# Shaping a minibinder for a YheU family protein

Our target is a YheU family protein from Bacillales, or possibly one domain of it. The site we are looking at combines its N-terminal segment with one face of a helix, where hydrophobic and polar side chains sit together.

Here is the target: MITHFQQKEIDRSIPNGKWLISFFHQQKRCTGHYHKNGEITWIQPPESQLEEIQAIVHDLMLYHVYEDHNPH

And here is our 91-residue starting minibinder: SPEFAEEETRRNLREAARIARREGVDAGADFLREVARQDPYAHDQFLVFFRAYLENPGSLSPEQRIQFVVIDRFFRLNHPRFHRRFMRRFQ

This is the structural model for those sequences.
């Protein structure tokens, strides 16, 4: 299970947007780049459960990006 | 710390379920909304638990079923656009 998910948009000048993501998994910090097309380029990858973590990260980005771009 | 954040979320979900049993699901969801006002990571942690429950719904304890219903109500009431899009992934 992951905790302390953070995201920050870092490159608005490219057509395909990019976010820096950070979280903890199994007490270890994981970091990477999340791309607008849903792909993740890992800087510090999780050591296990990669497919499950990628799905969780996608849903967290849906929450953060969708809520930010489509406010109530 | 990571280990305290998960345990704190478990504690808050247990309290929300307790409130829901006494006062109804909307009251449990209101408690989660208040937690989320105080903790910037709370929405993310509720989503992590919600997702985990959706992946194996047949294995949920009676307590976890109540927690699930309360989390579902929380997202349905406070983030309905996200809730609709998120739930489509599990159909």
């Amino acid at each position: 299970m992951i905790t302390h998910f953070q995201q920050k948009e870092i490159d608005r000048s490219i057509p395909n947007g990019k976010w820096l993501i950070s979280f903890f998994h199994q007490q270890k910090r994981c970091t990477g780049h999340y791309h607008k097309n849903g792909e993740i380029t890992w800087i510090q990858p999780p050591e296990s459960q990669l497919e499950e973590i990628q799905a969780i990260v996608h849903d967290l980005m849906l929450y953060h990006v969708y809520e930010d771009h489509n406010p109530h | 710390s990571p280990e305290f954040a998960e345990e704190e979320t478990r504690r808050n979900l247990r309290e929300a379920a307790r409130i829901a049993r006494r006062e109804g699901v909307d009251a449990g969801a209101d408690f989660l909304r208040e937690v989320a006002r105080q903790d910037p990571y709370a929405h993310d942690q509720f989503l992590v638990f919600f997702r985990a429950y959706l992946e194996n719904p047949g294995s949920l304890s009676p307590e976890q079923r109540i927690q699930f219903v309360v989390i579902d109500r929380f997202f349905r009431l406070n983030h309905p656009r996200f809730h609709r899009r998120f739930m489509r992934r599990f159909q």

Every structure and effect here is predicted, and none comes from a binding measurement. Mutations are always in the binder, and we compare each variant with the incumbent, the best design so far.

## D44L + F49V

We begin in binder helix 3. Asp44 lies against target Phe5, Leu60 and His64, hydrogen bonding to the histidine, while Phe49 rests on target Met1.

The result is a large predicted loss. The variant cannot be placed reliably on the target, so we have no new contacts to read. Removing the hydrogen bond and shrinking the aromatic side chain could both matter.

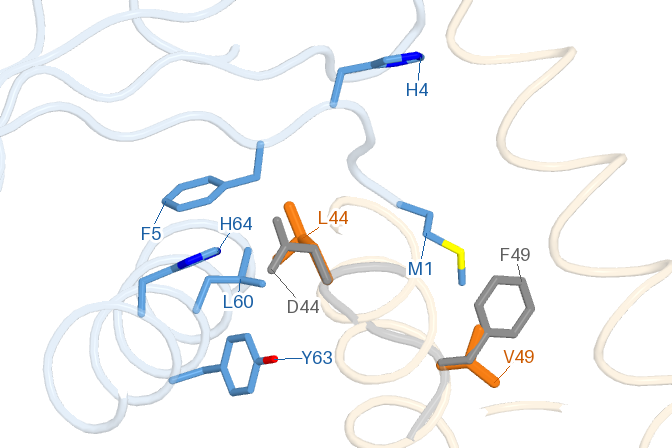
D44L + F49V overlaid on the earlier design's pose, with old side chains gray, new ones orange, and target residues including Met1, Leu60 and His64 blue. These views use one predicted model apiece and draw its polar contacts as dashes; the text counts only contacts that most of the models share.

## H43F + E55H

In the same helix, His43 touches and hydrogen bonds to target Tyr63. Glu55 sits near a like charge, target Glu52.

This pair is predicted to destabilize the complex. Phe43 still meets the tyrosine, His55 has no lasting partner, and binder Arg85 gains a salt bridge to target Glu67. Perhaps the lost hydrogen bond outweighs the improved electrostatics, though either mutation could be responsible.

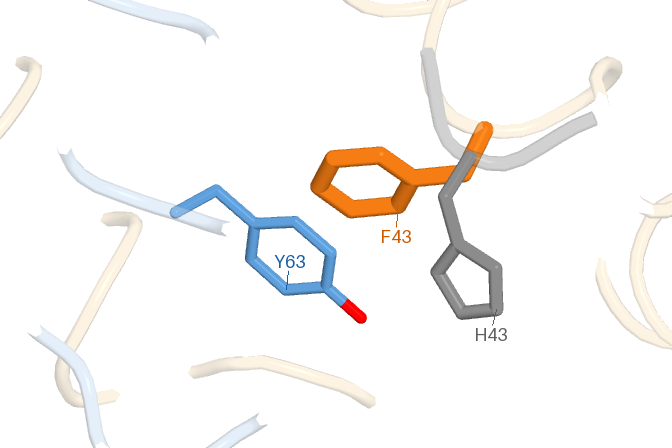
H43F beside target Tyr63.

## L47F + R81G

Leu47, in helix 3, sits against target Asp59 and Leu60. Arg81, in helix 5, only grazes target Tyr66 and Asn70.

The prediction is essentially unchanged, and the incumbent stays. Phe47 keeps the same partners, Gly81 has none, and binder His43 loses its hydrogen bond. The larger ring seems to fit without adding anything.

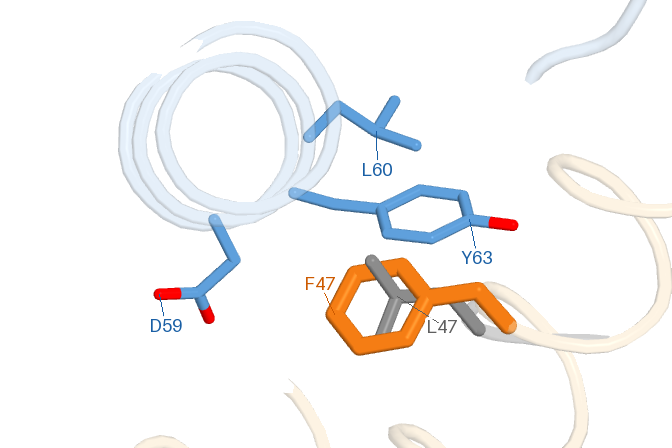
L47F with target Asp59, Leu60 and Tyr63.

## A5H + R81T

Now we change Ala5, which rests on target Thr3 from helix 1, along with the lightly engaged Arg81.

We get a predicted loss. His5 lies against target His4 instead, and Thr81 just brushes target Glu67. Since glycine at 81 appears tolerated, the likelier cause is extra bulk at position 5.

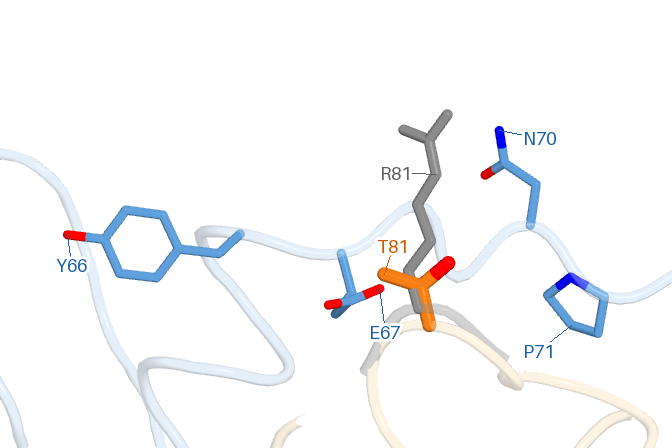
R81T near target Tyr66, Glu67 and Asn70.

## H43P + F86Y

Recall that His43 hydrogen bonds to target Tyr63. Phe86, in helix 5, leans on target Asp59.

Together these mutations bring a predicted gain, and both enter the incumbent. Pro43 keeps contact with target Tyr63 without the hydrogen bond. Tyr86 hydrogen bonds to target Asp59 and reaches Leu62, while binder Val48 picks up target Ile56. A hydroxyl plausibly suits that carboxylate better than a bare ring, and proline often sits well near a helix's start, but we cannot divide the credit.

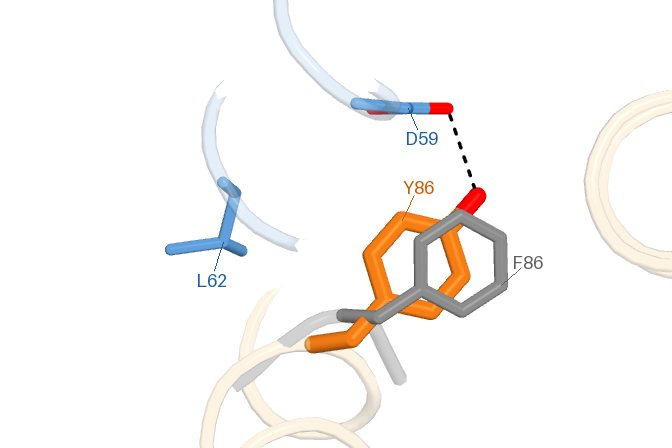
F86Y with target Asp59 and Leu62.

## D44T + F49W

In this incumbent, Asp44 touches target Leu60 and hydrogen bonds to His64. Phe49 still covers target Met1.

The variant is predicted to destabilize the complex. Thr44 contacts target Leu60, Tyr63 and His64, and Trp49 stays on target Met1. But the hydrogen bond is gone and packing loosens at binder positions 47, 48 and 86, which may explain the cost.

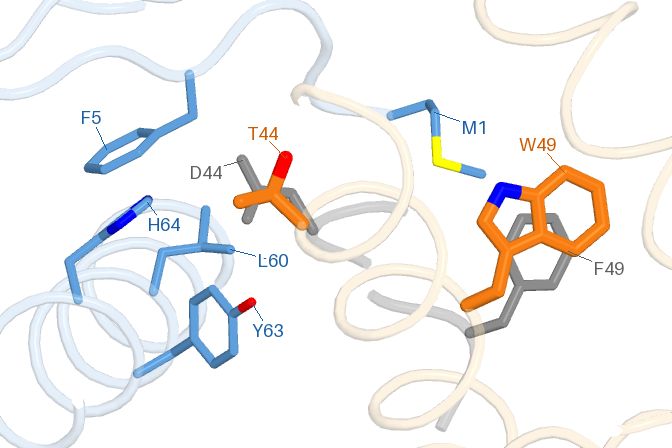
D44T + F49W with target Met1, Leu60, Tyr63 and His64.

## D44A + Q45D

Here Asp44, the partner of target His64, changes with its neighbor. Gln45 hydrogen bonds to the backbone of target Ile2 and lies against Thr3.

The predicted loss is large. Ala44 hardly reaches target Leu60, Asp45 bonds to the backbone of target His4 instead, and binder His79 loses a hydrogen bond to target Tyr63. Moving the carboxylate along by one residue apparently cannot replace the original arrangement.

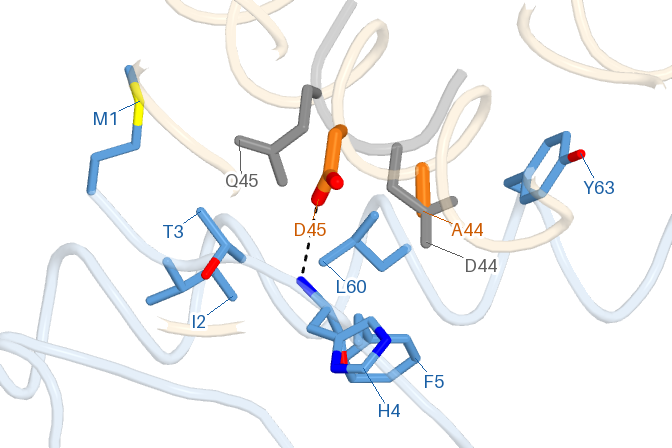
D44A + Q45D with target Ile2, Thr3, His4 and Leu60.

## D44M + H79E

We again replace Asp44 opposite target His64. His79, in a binder loop, hydrogen bonds to target Tyr63 and touches Glu67.

This is predicted to destabilize the complex severely. Met44 settles against target Phe5, Leu60 and Tyr63, without the histidine bond. Glu79 keeps its hydrogen bond but leaves target Glu67. The missing bond and repulsion between the glutamates are both plausible causes.

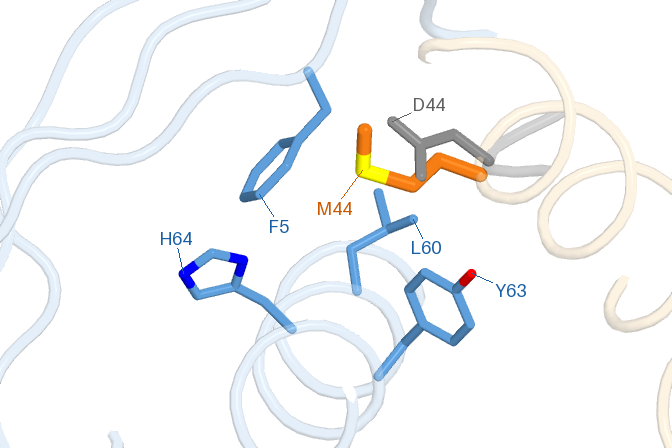
D44M among target Phe5, Leu60, Tyr63 and His64.

## R51K + R81K

Arg51, in helix 3, lies along target Ala55 and Ile56 and forms a salt bridge with Asp59. Arg81 currently touches target Asn70.

The predicted effect is negligible, so we keep the incumbent. Lys51 preserves the packing and the salt bridge, while Lys81 makes no persistent contact. A long, positive side chain seems sufficient at 51 here.

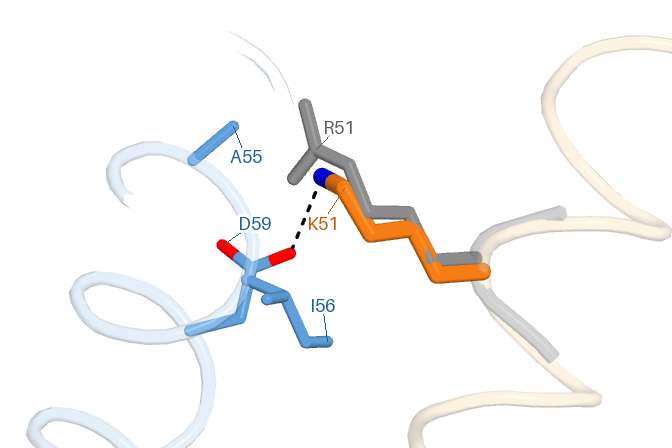
R51K with target Ala55, Ile56 and Asp59.

## Y41Q + F68A

Tyr41, early in helix 3, contacts target His4 and hydrogen bonds to Gln6. Phe68, in helix 4, has no regular target partner.

This pair is predicted to stabilize the complex, and we carry both forward. Yet Gln41 only skims target Phe5, and Ala68 makes no lasting contact. The contacts do not explain this gain or tell us which mutation supplies it.

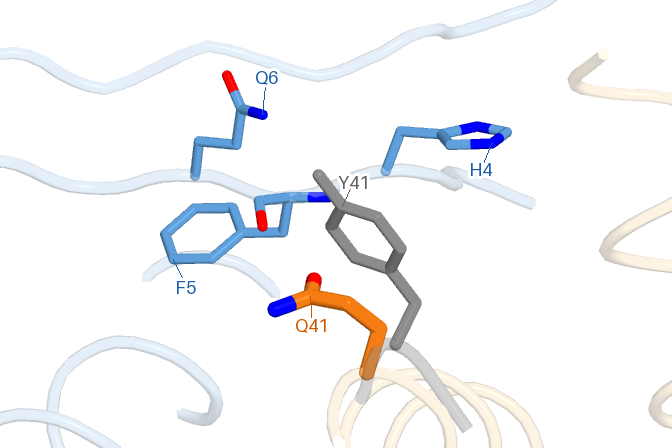
Y41Q near target His4, Phe5 and Gln6.

## E3D + Q45R

Glu3, in helix 1, brushes target Gln27. Gln45 holds the backbone of target Ile2 and rests on Thr3.

A predicted loss follows. Asp3 gains a hydrogen bond to target Gln27, but Arg45 trades glutamine's contacts for packing against target Met1. That backbone bond may be worth more than its replacements.

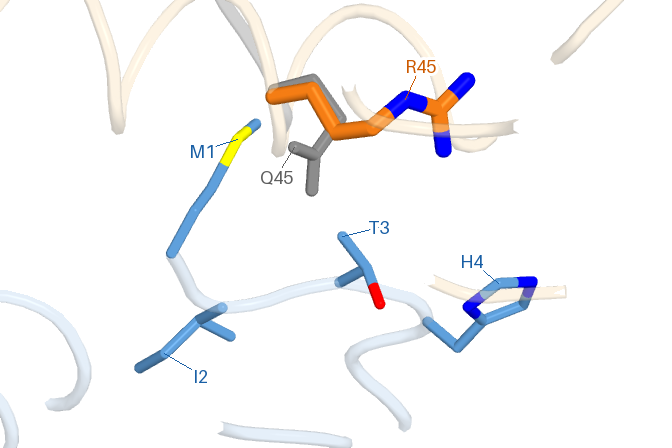
Q45R beside target Met1, Ile2, Thr3 and His4.

## F4N + L47F

Phe4, in helix 1, makes no sustained contact with the target. Leu47 sits on target Asp59 and Leu60.

We see a large predicted loss. Asn4 has no partner and Phe47 keeps leucine's, but binder Tyr86 loses its hydrogen bond, and binder Asp44 and Arg51 lose some packing. L47F looks harmless in its earlier pairing, so perhaps Phe4 supports the binder's fold. Alternatively, the ring at 47 may fit poorly now that Tyr86 is present.

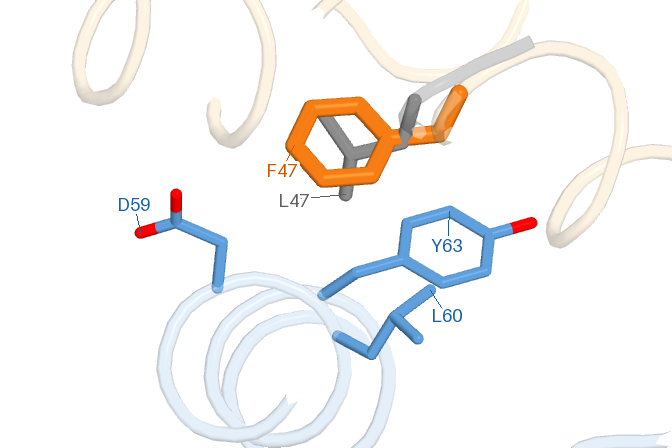
L47F against target Asp59, Leu60 and Tyr63.

## R51V + R89H

Arg51 and helix 5's Arg89 both form salt bridges to target Asp59. Arg51 also hydrogen bonds to the backbone of target Ala55.

Replacing both is predicted to destabilize the complex greatly. Val51 touches only target Ile56, and His89 disengages. The likely problem is that the target's carboxylate has lost its positive partners.

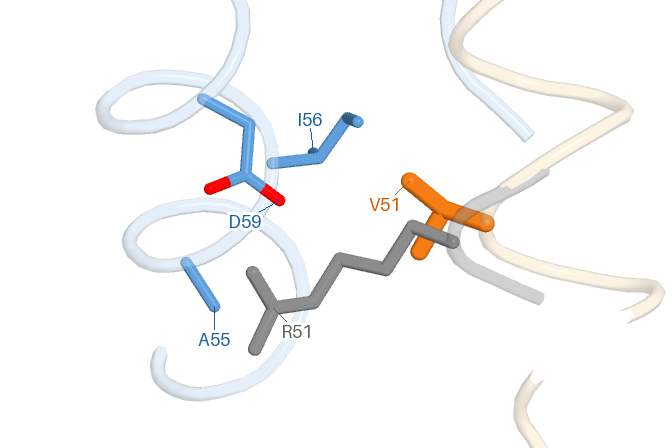
R51V with target Ala55, Ile56 and Asp59.

## P2I + D44L

Pro2, in helix 1, rests on target Phe24. Asp44 contacts target Leu60 and bonds to His64.

The outcome is a predicted loss. Ile2 adds target His4 and Gln27 to its contacts, while Leu44 meets target Phe5, Leu60 and Tyr63. Broader packing apparently fails to make up for the bond to the histidine.

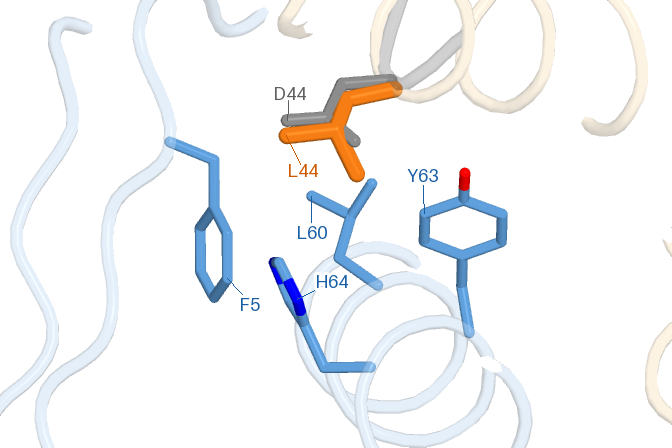
D44L among target Phe5, Leu60, Tyr63 and His64.

## V48N + R51K

Val48, in helix 3, lies against target Met1. Arg51 engages target Ala55, Ile56 and Asp59.

Here the predicted loss is large, and no dependable bound arrangement emerges. Because lysine at 51 appears tolerated earlier, suspicion falls on placing a polar amide against the target's methionine, although V48N is never tested alone.

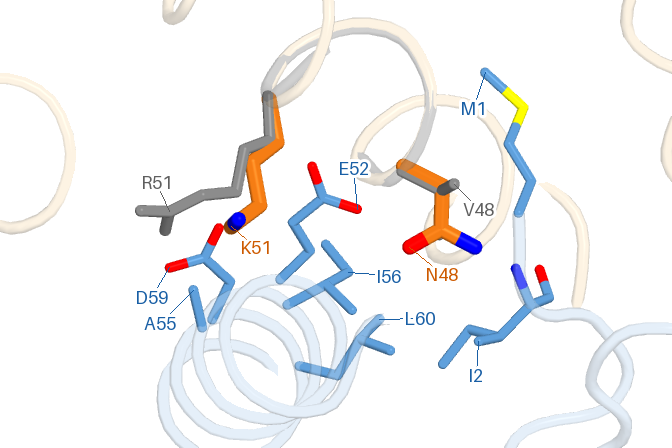
V48N + R51K overlaid on the earlier design's pose, with target Met1, Ala55, Ile56 and Asp59.

## A5L + R81E

Ala5 sits on target Thr3, while Arg81 has no steady partner in this incumbent.

These mutations are predicted to destabilize the complex sharply. Leu5 only grazes target Met1, and Glu81 stays unengaged. Binder Phe4 and Glu6 gain contacts as binder Pro2, Gln45 and Val48 lose some. That suggests leucine displaces helix 1, though the charge reversal at 81 may contribute.

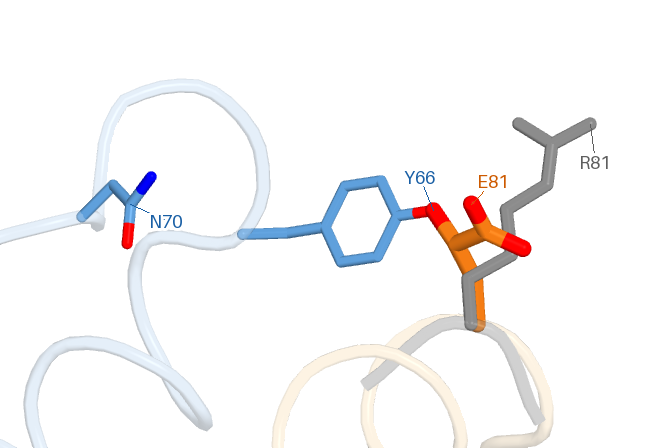
R81E near target Tyr66 and Asn70.

## D44E + R51W

Consider Asp44 and Arg51 together, the first hydrogen bonded to target His64 and the second paired with target Asp59.

The variant gives a large predicted loss. Glu44 retains the hydrogen bond, while Trp51 lies across target Glu52, Ala55 and Ile56 with no salt bridge. Losing that charge pair is a likely cause, though binder His79 also drops its bond to target Tyr63.

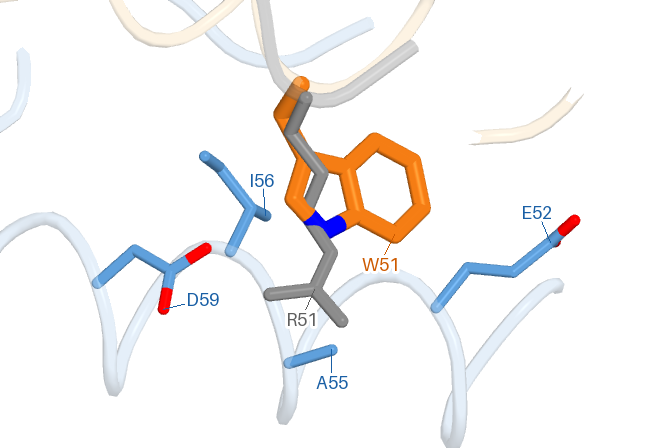
R51W with target Glu52, Ala55, Ile56 and Asp59.

## H43P + F86Y + Y41Q + F68A

These four mutations give our best design, a large predicted gain over the start, with a confidently modelled interface.

Its sequence is: SPEFAEEETRRNLREAARIARREGVDAGADFLREVARQDPQAPDQFLVFFRAYLENPGSLSPEQRIQAVVIDRFFRLNHPRFHRRYMRRFQ

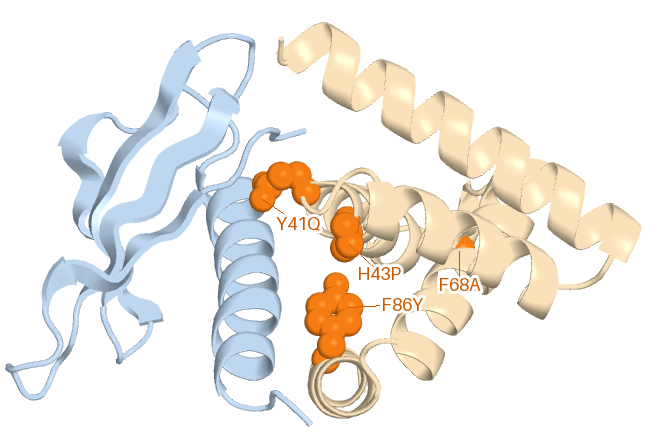
The final complex, with the target pale blue, the binder pale orange and side chains that differ from the start as orange spheres.

So what does this target want? The mutations come in pairs, so our answer is an inference. The predictions favor surrounding target Asp59 with complementary groups: a long, positive side chain at binder position 51, a tyrosine hydroxyl at 86 and arginine at 89. They also favor aspartate at 44, facing target His64, since every variant that replaces it fares worse, and glutamine at 45 for the backbone of target Ile2.

Around those polar contacts, they favor close nonpolar packing. Binder Val48 and Phe49 cover target Met1, binder Leu47 meets target Leu60, and binder Pro43, Phe75 and Phe82 gather around target Tyr63, with binder His79 supplying a hydrogen bond. Binder position 5 seems best kept small, while 41 and 68 need no aromatic ring.

The predictions argue against trading the charged side chains at binder 44 and 51 for hydrophobic ones, making 48 polar, or adding bulk at 5.